Designing a minibinder against a UspA domain-containing protein

The target was a UspA domain-containing protein with this sequence: MNFLVAVDGSNESLAALERAIEMADPVGASVTVVHAVNPDVYELGGMEPITTLADADERLLVESLESAEERGEDILSEAASVAEEQGFDVDVELLYGQPAQQIVEYADEHGVDAVYLGHRGMSDRLEGLLGSVAKSVLGQAEVPVTVVP

The starting minibinder was: LKAIPLDPDSITYWRLEPDWYAALQGIEEDGGPRVEVRVYKEGGEPLTVIVDRREYEENAEEILREFLEKAKAA

Predicted complex (target, then binder):
């Protein structure tokens, strides 16, 4: 049995990781942790800031692909450390593409039995009960998806 | 369909067919371990059943299919 956890650096995604480990340990399941970076946003050197009327009073930080990869590696390293503190070794993987699509494709390609997601991601904190990634994964996944509050 | 671990603090979602979902949650209250099963069409009200956890784990596919048929008929 193999569980997949998607993390984005939020406390909610780390809570999902901790829960996945708690559920995996008694049944002898393995846990793989993933983070997705979308390279399409960064192919022009990460150079297209979105400046709209809504952004007039905010600085829009344009992140290069290299910087996003470095942050993704830090997120995965933190996840591995959290797992180690619980006495559990996890595999970590950085994915490239749209988050929900990459999560579902990874699950299909690697025979994942269940997906664990946080209730909300950092980009979705203004949304309703379920984040946009969670809704999209639910619509595409062929395996159970556990949403951890 | 393989039964996966359920807990009382998380909701496990399963797409049974296009636009139809199950939401599953473990219950650890009176009378021993049970599972709350909610079957719903996207945007609709759920039909809810509470089943014994062992019975769910042994018969998950049959239970979900039967409840889906009941939800569609309602």
């Amino acid at each position: 049995m193999n569980f997949l956890v998607a993390v984005d650096g939020s406390n909610e995604s780390l809570a999902a990781l901790e829960r996945a480990i708690e559920m995996a340990d008694p049944v002898g399941a393995s846990v793989t942790v993933v983070h997705a970076v979308n390279p399409d946003v960064y192919e022009l050197g990460g150079m297209e800031p979105i400046t709209t009327l809504a952004d007039a009073d905010e600085r829009l930080l344009v992140e290069s692909l290299e910087s996003a990869e470095e942050r993704g590696e830090d997120i995965l390293s933190e996840a591995a450390s959290v797992a180690e503190e619980q006495g559990f070794d996890v595999d970590v993987e950085l994915l490239y593409g749209q988050p929900a699509q990459q999560i579902v494709e990874y699950a299909d390609e690697h025979g994942v039995d269940a997906v664990y997601l946080g209730h909300r991601g950092m980009s979705d904190r203004l949304e309703g009960l379920l984040g946009s990634v969670a809704k999209s994964v639910l619509g595409q996944a062929e395996v159970p998806v556990t949403v951890v509050p | 369909l393989k039964a996966i671990p359920l807990d009382p603090d998380s909701i496990t979602y399963w797409r049974l067919e296009p636009d139809w979902y199950a939401a599953l949650q473990g219950i650890e209250e009176d009378g021993g371990p049970r599972v709350e099963v909610r079957v719903y069409k996207e945007g609709g009200e759920p039909l809810t059943v509470i089943v014994d956890r062992r019975e769910y784990e042994e018969n998950a596919e049959e239970i979900l299919r039967e409840f889906l048929e009941k939800a569609k008929a309602a």

Every structure and binding effect described here was predicted by computation, not measured.

The first mutant carried D7M. D7, in a binder loop, formed a salt bridge with target R19 and lay against R19 and M23. The computed result was weaker binding. Methionine still touched both residues and reached target Y116, but the salt bridge was gone, as was the hydrogen bond from binder S10 to R19. The added contact apparently could not repay those polar losses.

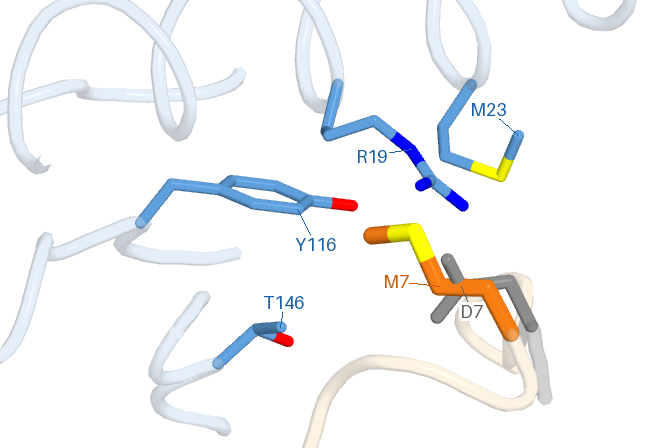
D7M near target R19, M23, Y116 and T146, with the old side chain in gray, the new one in orange and target residues in blue. In every panel, a dashed line is a polar contact in that particular model; the discussion ignores those that don't recur across predictions.

T12P and R15T came together in the binder's first strand. T12 hydrogen-bonded to target T146, and R15 to the backbone of target G139 and A141. For this mutant, predicted binding deteriorated sharply, and no reliable complex emerged. Proline suits strands poorly and threonine lacks arginine's reach, so either could have been responsible.

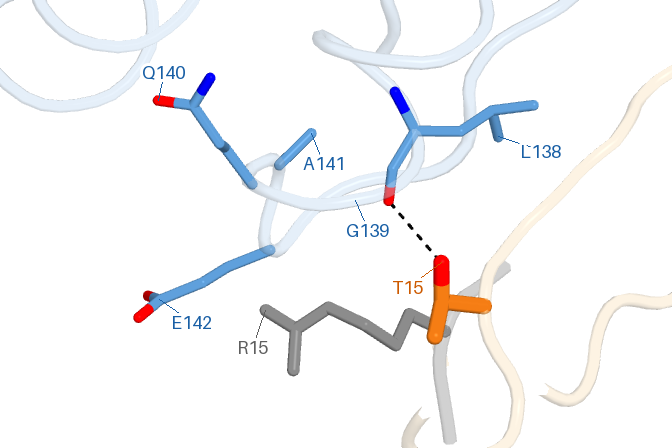
R15T with target L138, G139, Q140, A141 and E142.

P5E changed a binder loop proline that nestled against target F3, M23 and V27. My guess from the prediction is that it weakened binding. Glutamate retained only M23, and binder D9 lost its salt bridge to target R19, although contacts appeared elsewhere with target L126 and L130. A charged side chain was probably a poor match for this greasy patch.

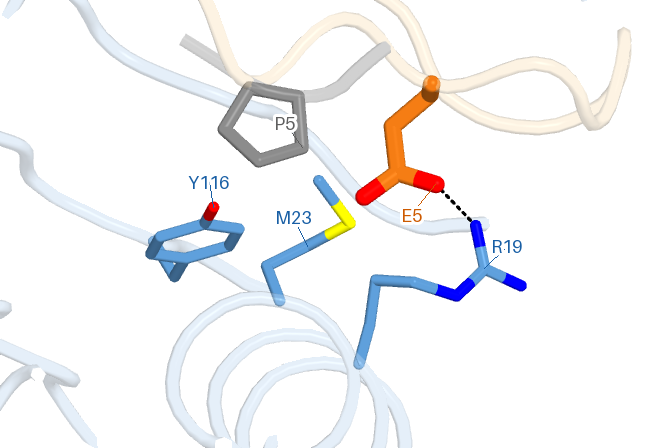
P5E with target R19, M23 and Y116, the old binder superimposed on the new pose.

I4F was paired with S10E, both loop substitutions. Binder I4 rested on target A114 and P144, while S10 hydrogen-bonded to target R19 and touched V148. Modelling suggested much poorer binding, with no trustworthy placement of the binder. Both replacements were larger and might have crowded the interface, but their effects could not be separated.

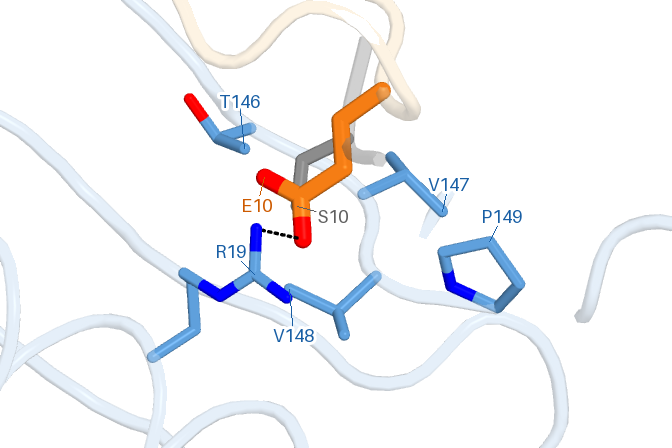
S10E with target R19, T146, V147, V148 and P149.

R15E reversed the charge of the binder arginine that hydrogen-bonded to the backbone of target G139 and A141. Predicted binding after this substitution was reduced. Glutamate only grazed target L138 and G139, and the hydrogen bonds disappeared. Arginine can donate hydrogen bonds to backbone carbonyls and glutamate cannot, which likely explains the loss.

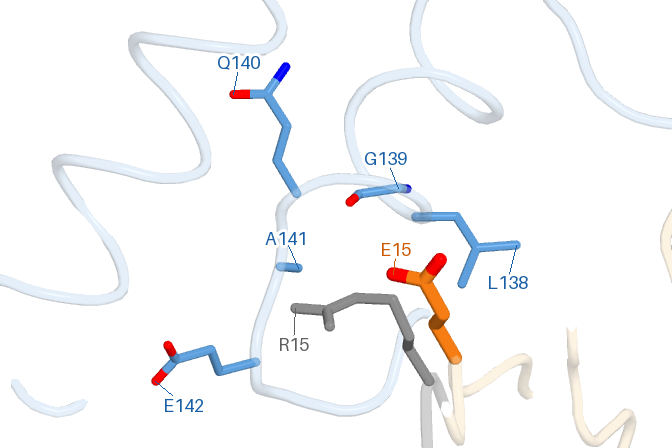
R15E with target L138, G139, Q140, A141 and E142.

T12I replaced the binder threonine that lay against target T146 and hydrogen-bonded to it. Honestly, this mutant looked like a big step backward in the prediction, which yielded no dependable complex. Isoleucine shares threonine's branching and suits a strand, so the missing hydroxyl or the extra bulk was the likelier problem.

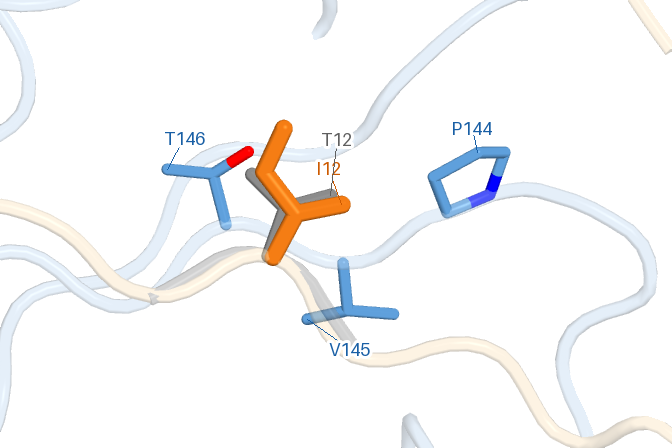
T12I with target P144, V145 and T146.

Y13I altered the neighboring strand position, where the binder's tyrosine contacted target L138 and V147 and made a backbone hydrogen bond with V145. Computed binding was essentially unaltered, and the parent sequence stayed. Isoleucine kept L138 and the backbone bond but lost V147. Perhaps shedding a polar hydroxyl in hydrophobic surroundings offset the shorter reach.

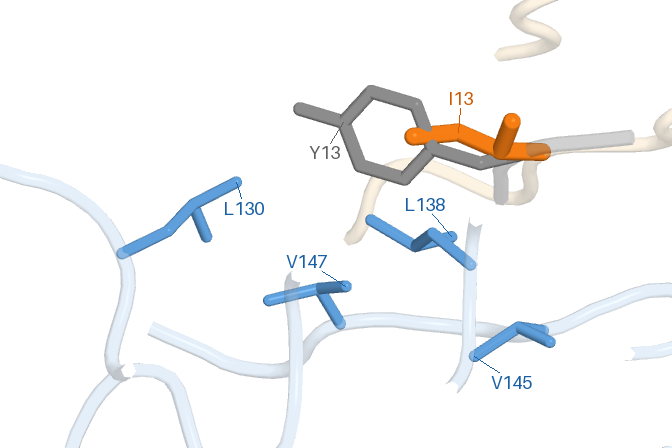
Y13I with target L130, L138, V145 and V147.

L6M swapped a binder loop leucine that only brushed target M23. For this mutant, binding probably deteriorated, according to the prediction. Methionine made the same marginal contact, so the interface offered no explanation.

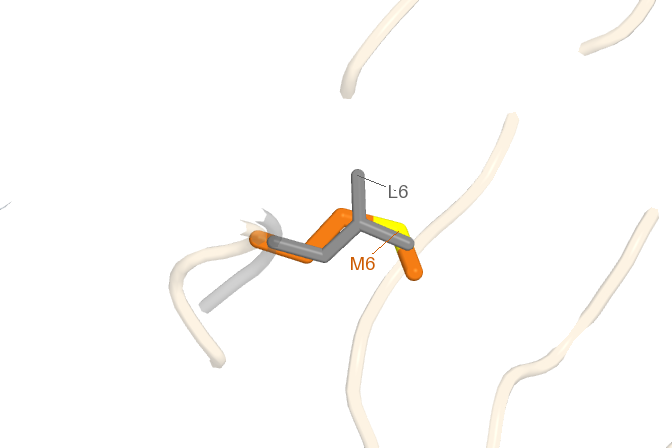
L6M, with no target residue close enough to be drawn.

I4V and T12W were introduced together. Binder I4 sat against target A114 and P144, and T12 hydrogen-bonded to target T146. My guess, given the modelling, is that the pair greatly weakened binding. No credible complex was found. Losing threonine could have been enough, considering T12I, but valine's share remained unknown.

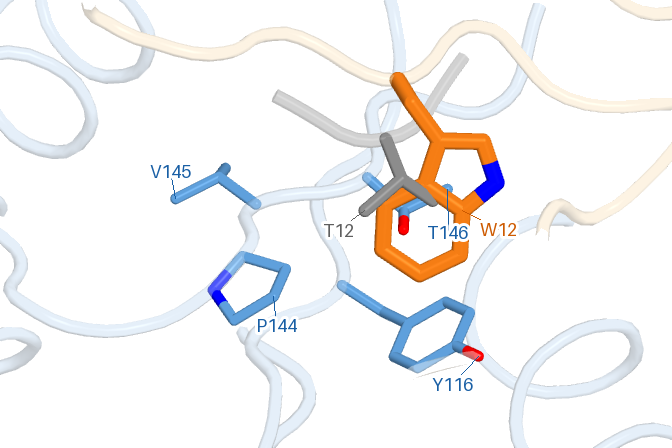
T12W with target Y116, P144, V145 and T146.

Another mutant combined P5G and Y13D. Binder P5 touched target F3, M23 and V27, and Y13 touched target L138 and V147. The calculation suggested far poorer binding and could not place the binder with confidence. Glycine removed a rigid nonpolar ring, while aspartate put a charge at a hydrophobic site. Either or both may have mattered.

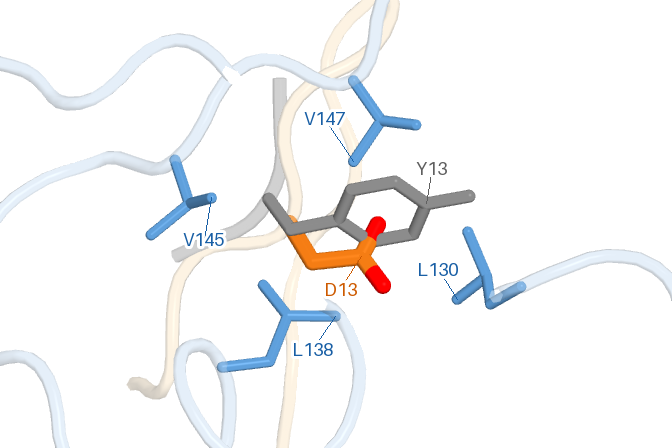
Y13D with target L130, L138, V145 and V147, the mutant superimposed on the earlier design's pose.

Y13F removed just the hydroxyl from the binder tyrosine beside target L138 and V147. Predicted binding after this substitution was greatly improved, and the mutant became the parent sequence. Phenylalanine kept those contacts and the backbone bond to target V145, and added L126 and L130. Nearby, binder I11 gained target P149 and T12 gained P144, though S10 lost its contacts. The leucine-rich patch seemed to prefer a fully nonpolar ring, which offered more reach than isoleucine without tyrosine's polar tip.

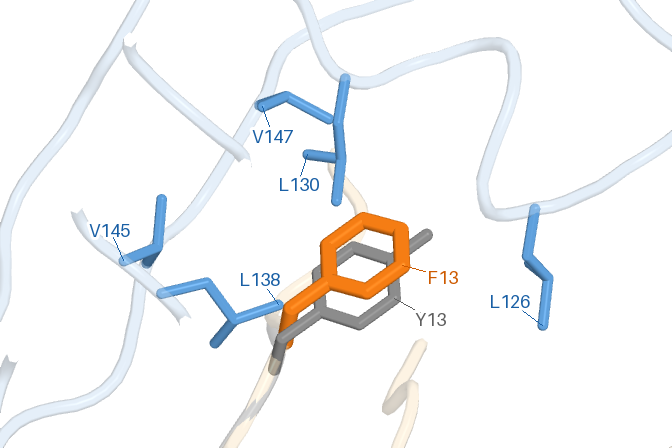
Y13F with target L126, L130, L138, V145 and V147.

D7L and Y21P were tried on this parent. Binder D7 formed a salt bridge with target R19 and touched M23, while Y21, in the second strand, leaned on target L138. Honestly, the predicted result looked like a major setback, with no convincing complex. Leucine could not keep the salt bridge and proline may have disrupted the strand, but neither was tested alone.

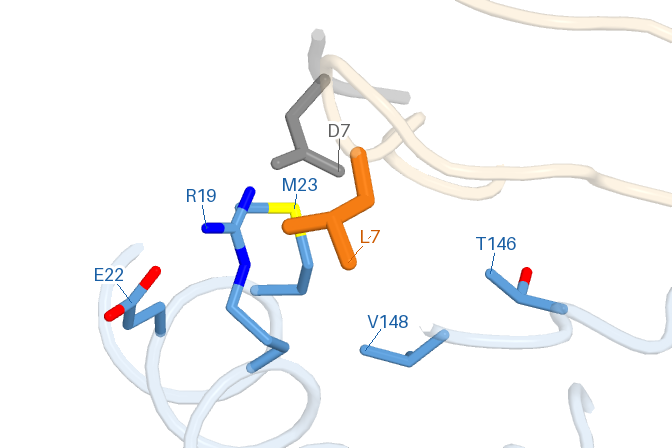
D7L with target R19, E22, M23, T146 and V148.

T12Y replaced the binder threonine that now touched target P144 as well as hydrogen-bonding to T146. The computed result was much weaker binding. Tyrosine still touched T146 but hydrogen-bonded to target Y116 instead, and binder I4 lost its hold on target A114 and P144. As with isoleucine, the site appeared to need threonine's small size or its closely held hydroxyl.

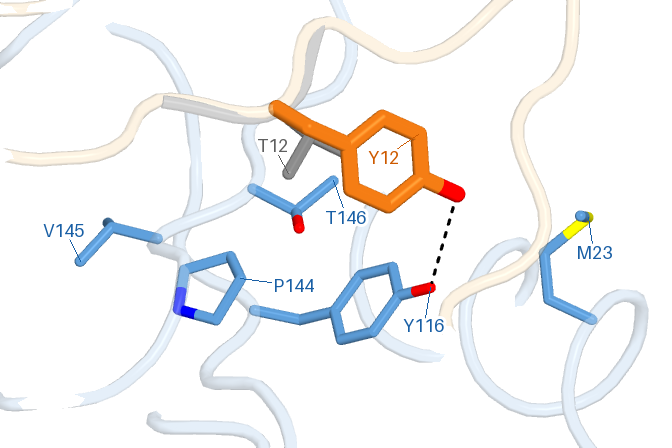
T12Y with target M23, Y116, P144, V145 and T146.

I11M changed a binder strand residue that contacted target P149 and made a backbone hydrogen bond with V147. For this mutant, predicted binding declined. Methionine preserved the backbone bond but traded P149 for target L129, and binder T12 lost target P144. The stiffer, branched isoleucine may have held the strand in place better.

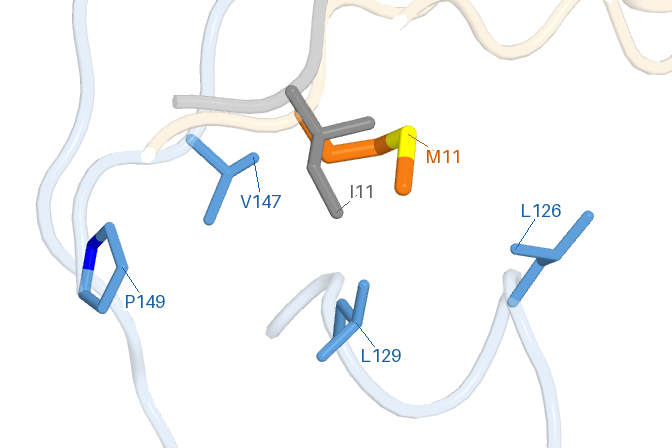
I11M with target L126, L129, V147 and P149.

K41E reversed a charge in the binder's third strand, where lysine scarcely reached target E127. My guess from the prediction is that binding was about unchanged, and the parent sequence was retained. Glutamate stayed just as peripheral, probably too distant for its charge to matter.

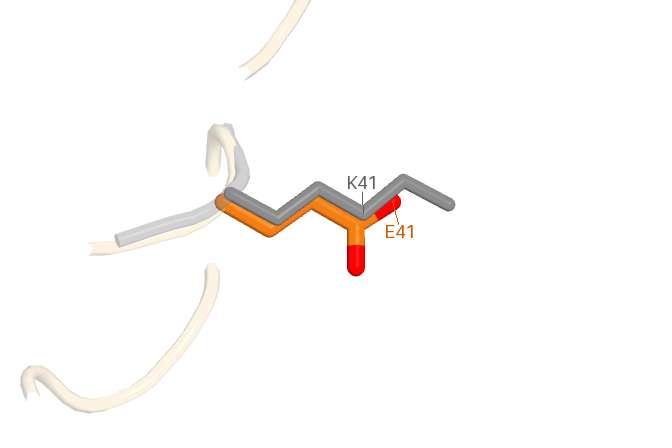
K41E, with no target residue near enough to be shown.

W14Y changed the ring in the binder's first strand that lay over target V143 and P144. Modelling suggested better binding, and the substitution joined Y13F in the parent sequence. Tyrosine touched the same residues. A smaller ring may have fitted more comfortably, but the contacts did not reveal why.

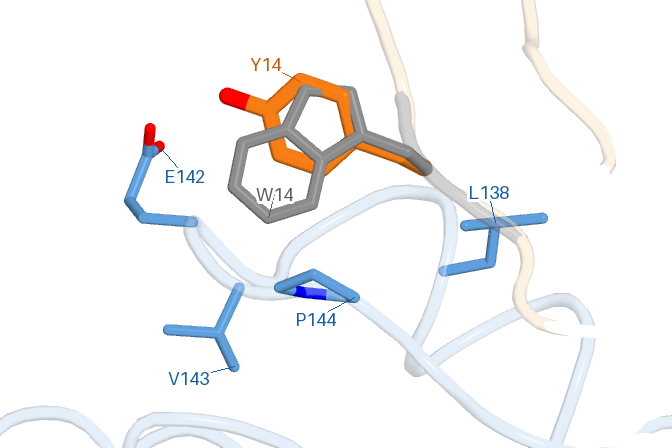
W14Y with target L138, E142, V143 and P144.

A3P and D9Y arrived together in the binder's opening loop. A3 skimmed target M1, while D9 lay against target R19 and formed a salt bridge with it. Predicted binding after the pair was improved, and both were kept. P3 remained marginal, Y9 contacted R19 without the salt bridge, and binder Y14 lost target V143. Proline might have stiffened the loop, or the tyrosine ring might have paired well with arginine, but neither could be credited alone.

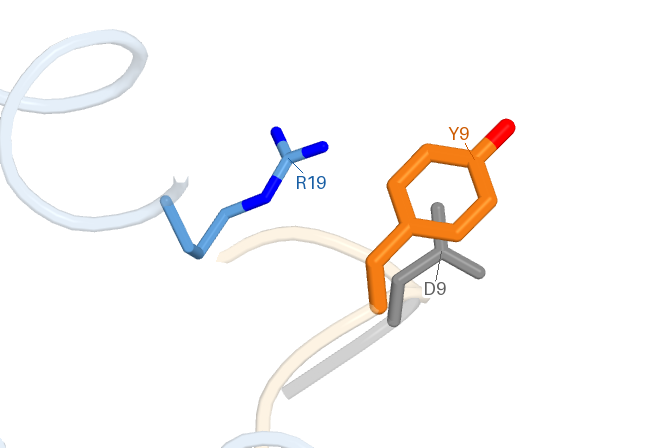
D9Y with target R19.

The best design overall carried A3P, D9Y, Y13F and W14Y. It had a confidently modelled interface and was predicted to bind far better than the starting minibinder.

Its sequence was: LKPIPLDPYSITFYRLEPDWYAALQGIEEDGGPRVEVRVYKEGGEPLTVIVDRREYEENAEEILREFLEKAKAA

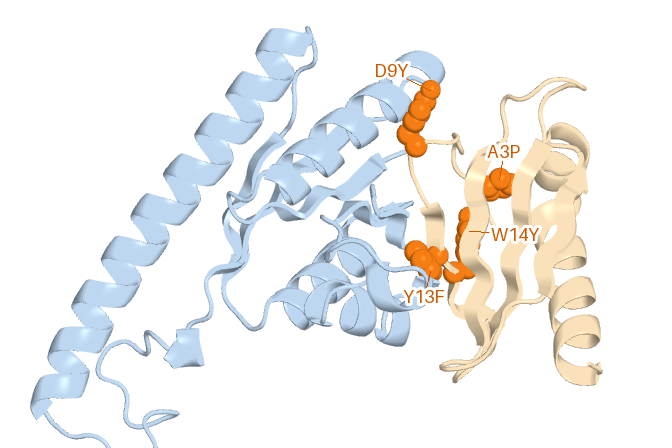
The final complex, with the target in pale blue, the binder in pale orange and side chains that differ from the start as orange spheres.

The predictions favored a binder strand running along target V145 to V147, secured by backbone hydrogen bonds from binder positions 11 and 13. Along it, they preferred branched isoleucine at 11, small polar threonine at 12 facing target T146, and phenylalanine at 13 among target L126, L130, L138 and V147. Tyrosine outdid tryptophan at 14, over target P144. Arginine at 15 supplied hydrogen bonds to the target backbone around G139 and, in the final model, a salt bridge to E142.

In the binder's preceding loop, the predictions favored proline at 5 against target F3, M23 and V27, and aspartate at 7 opposite target R19. Proline at 3 and tyrosine at 9 were supported only as a pair. The changes to avoid, by these predictions, were larger side chains at binder position 12, glutamate at 5 or 15, and methionine at 6, 7 or 11.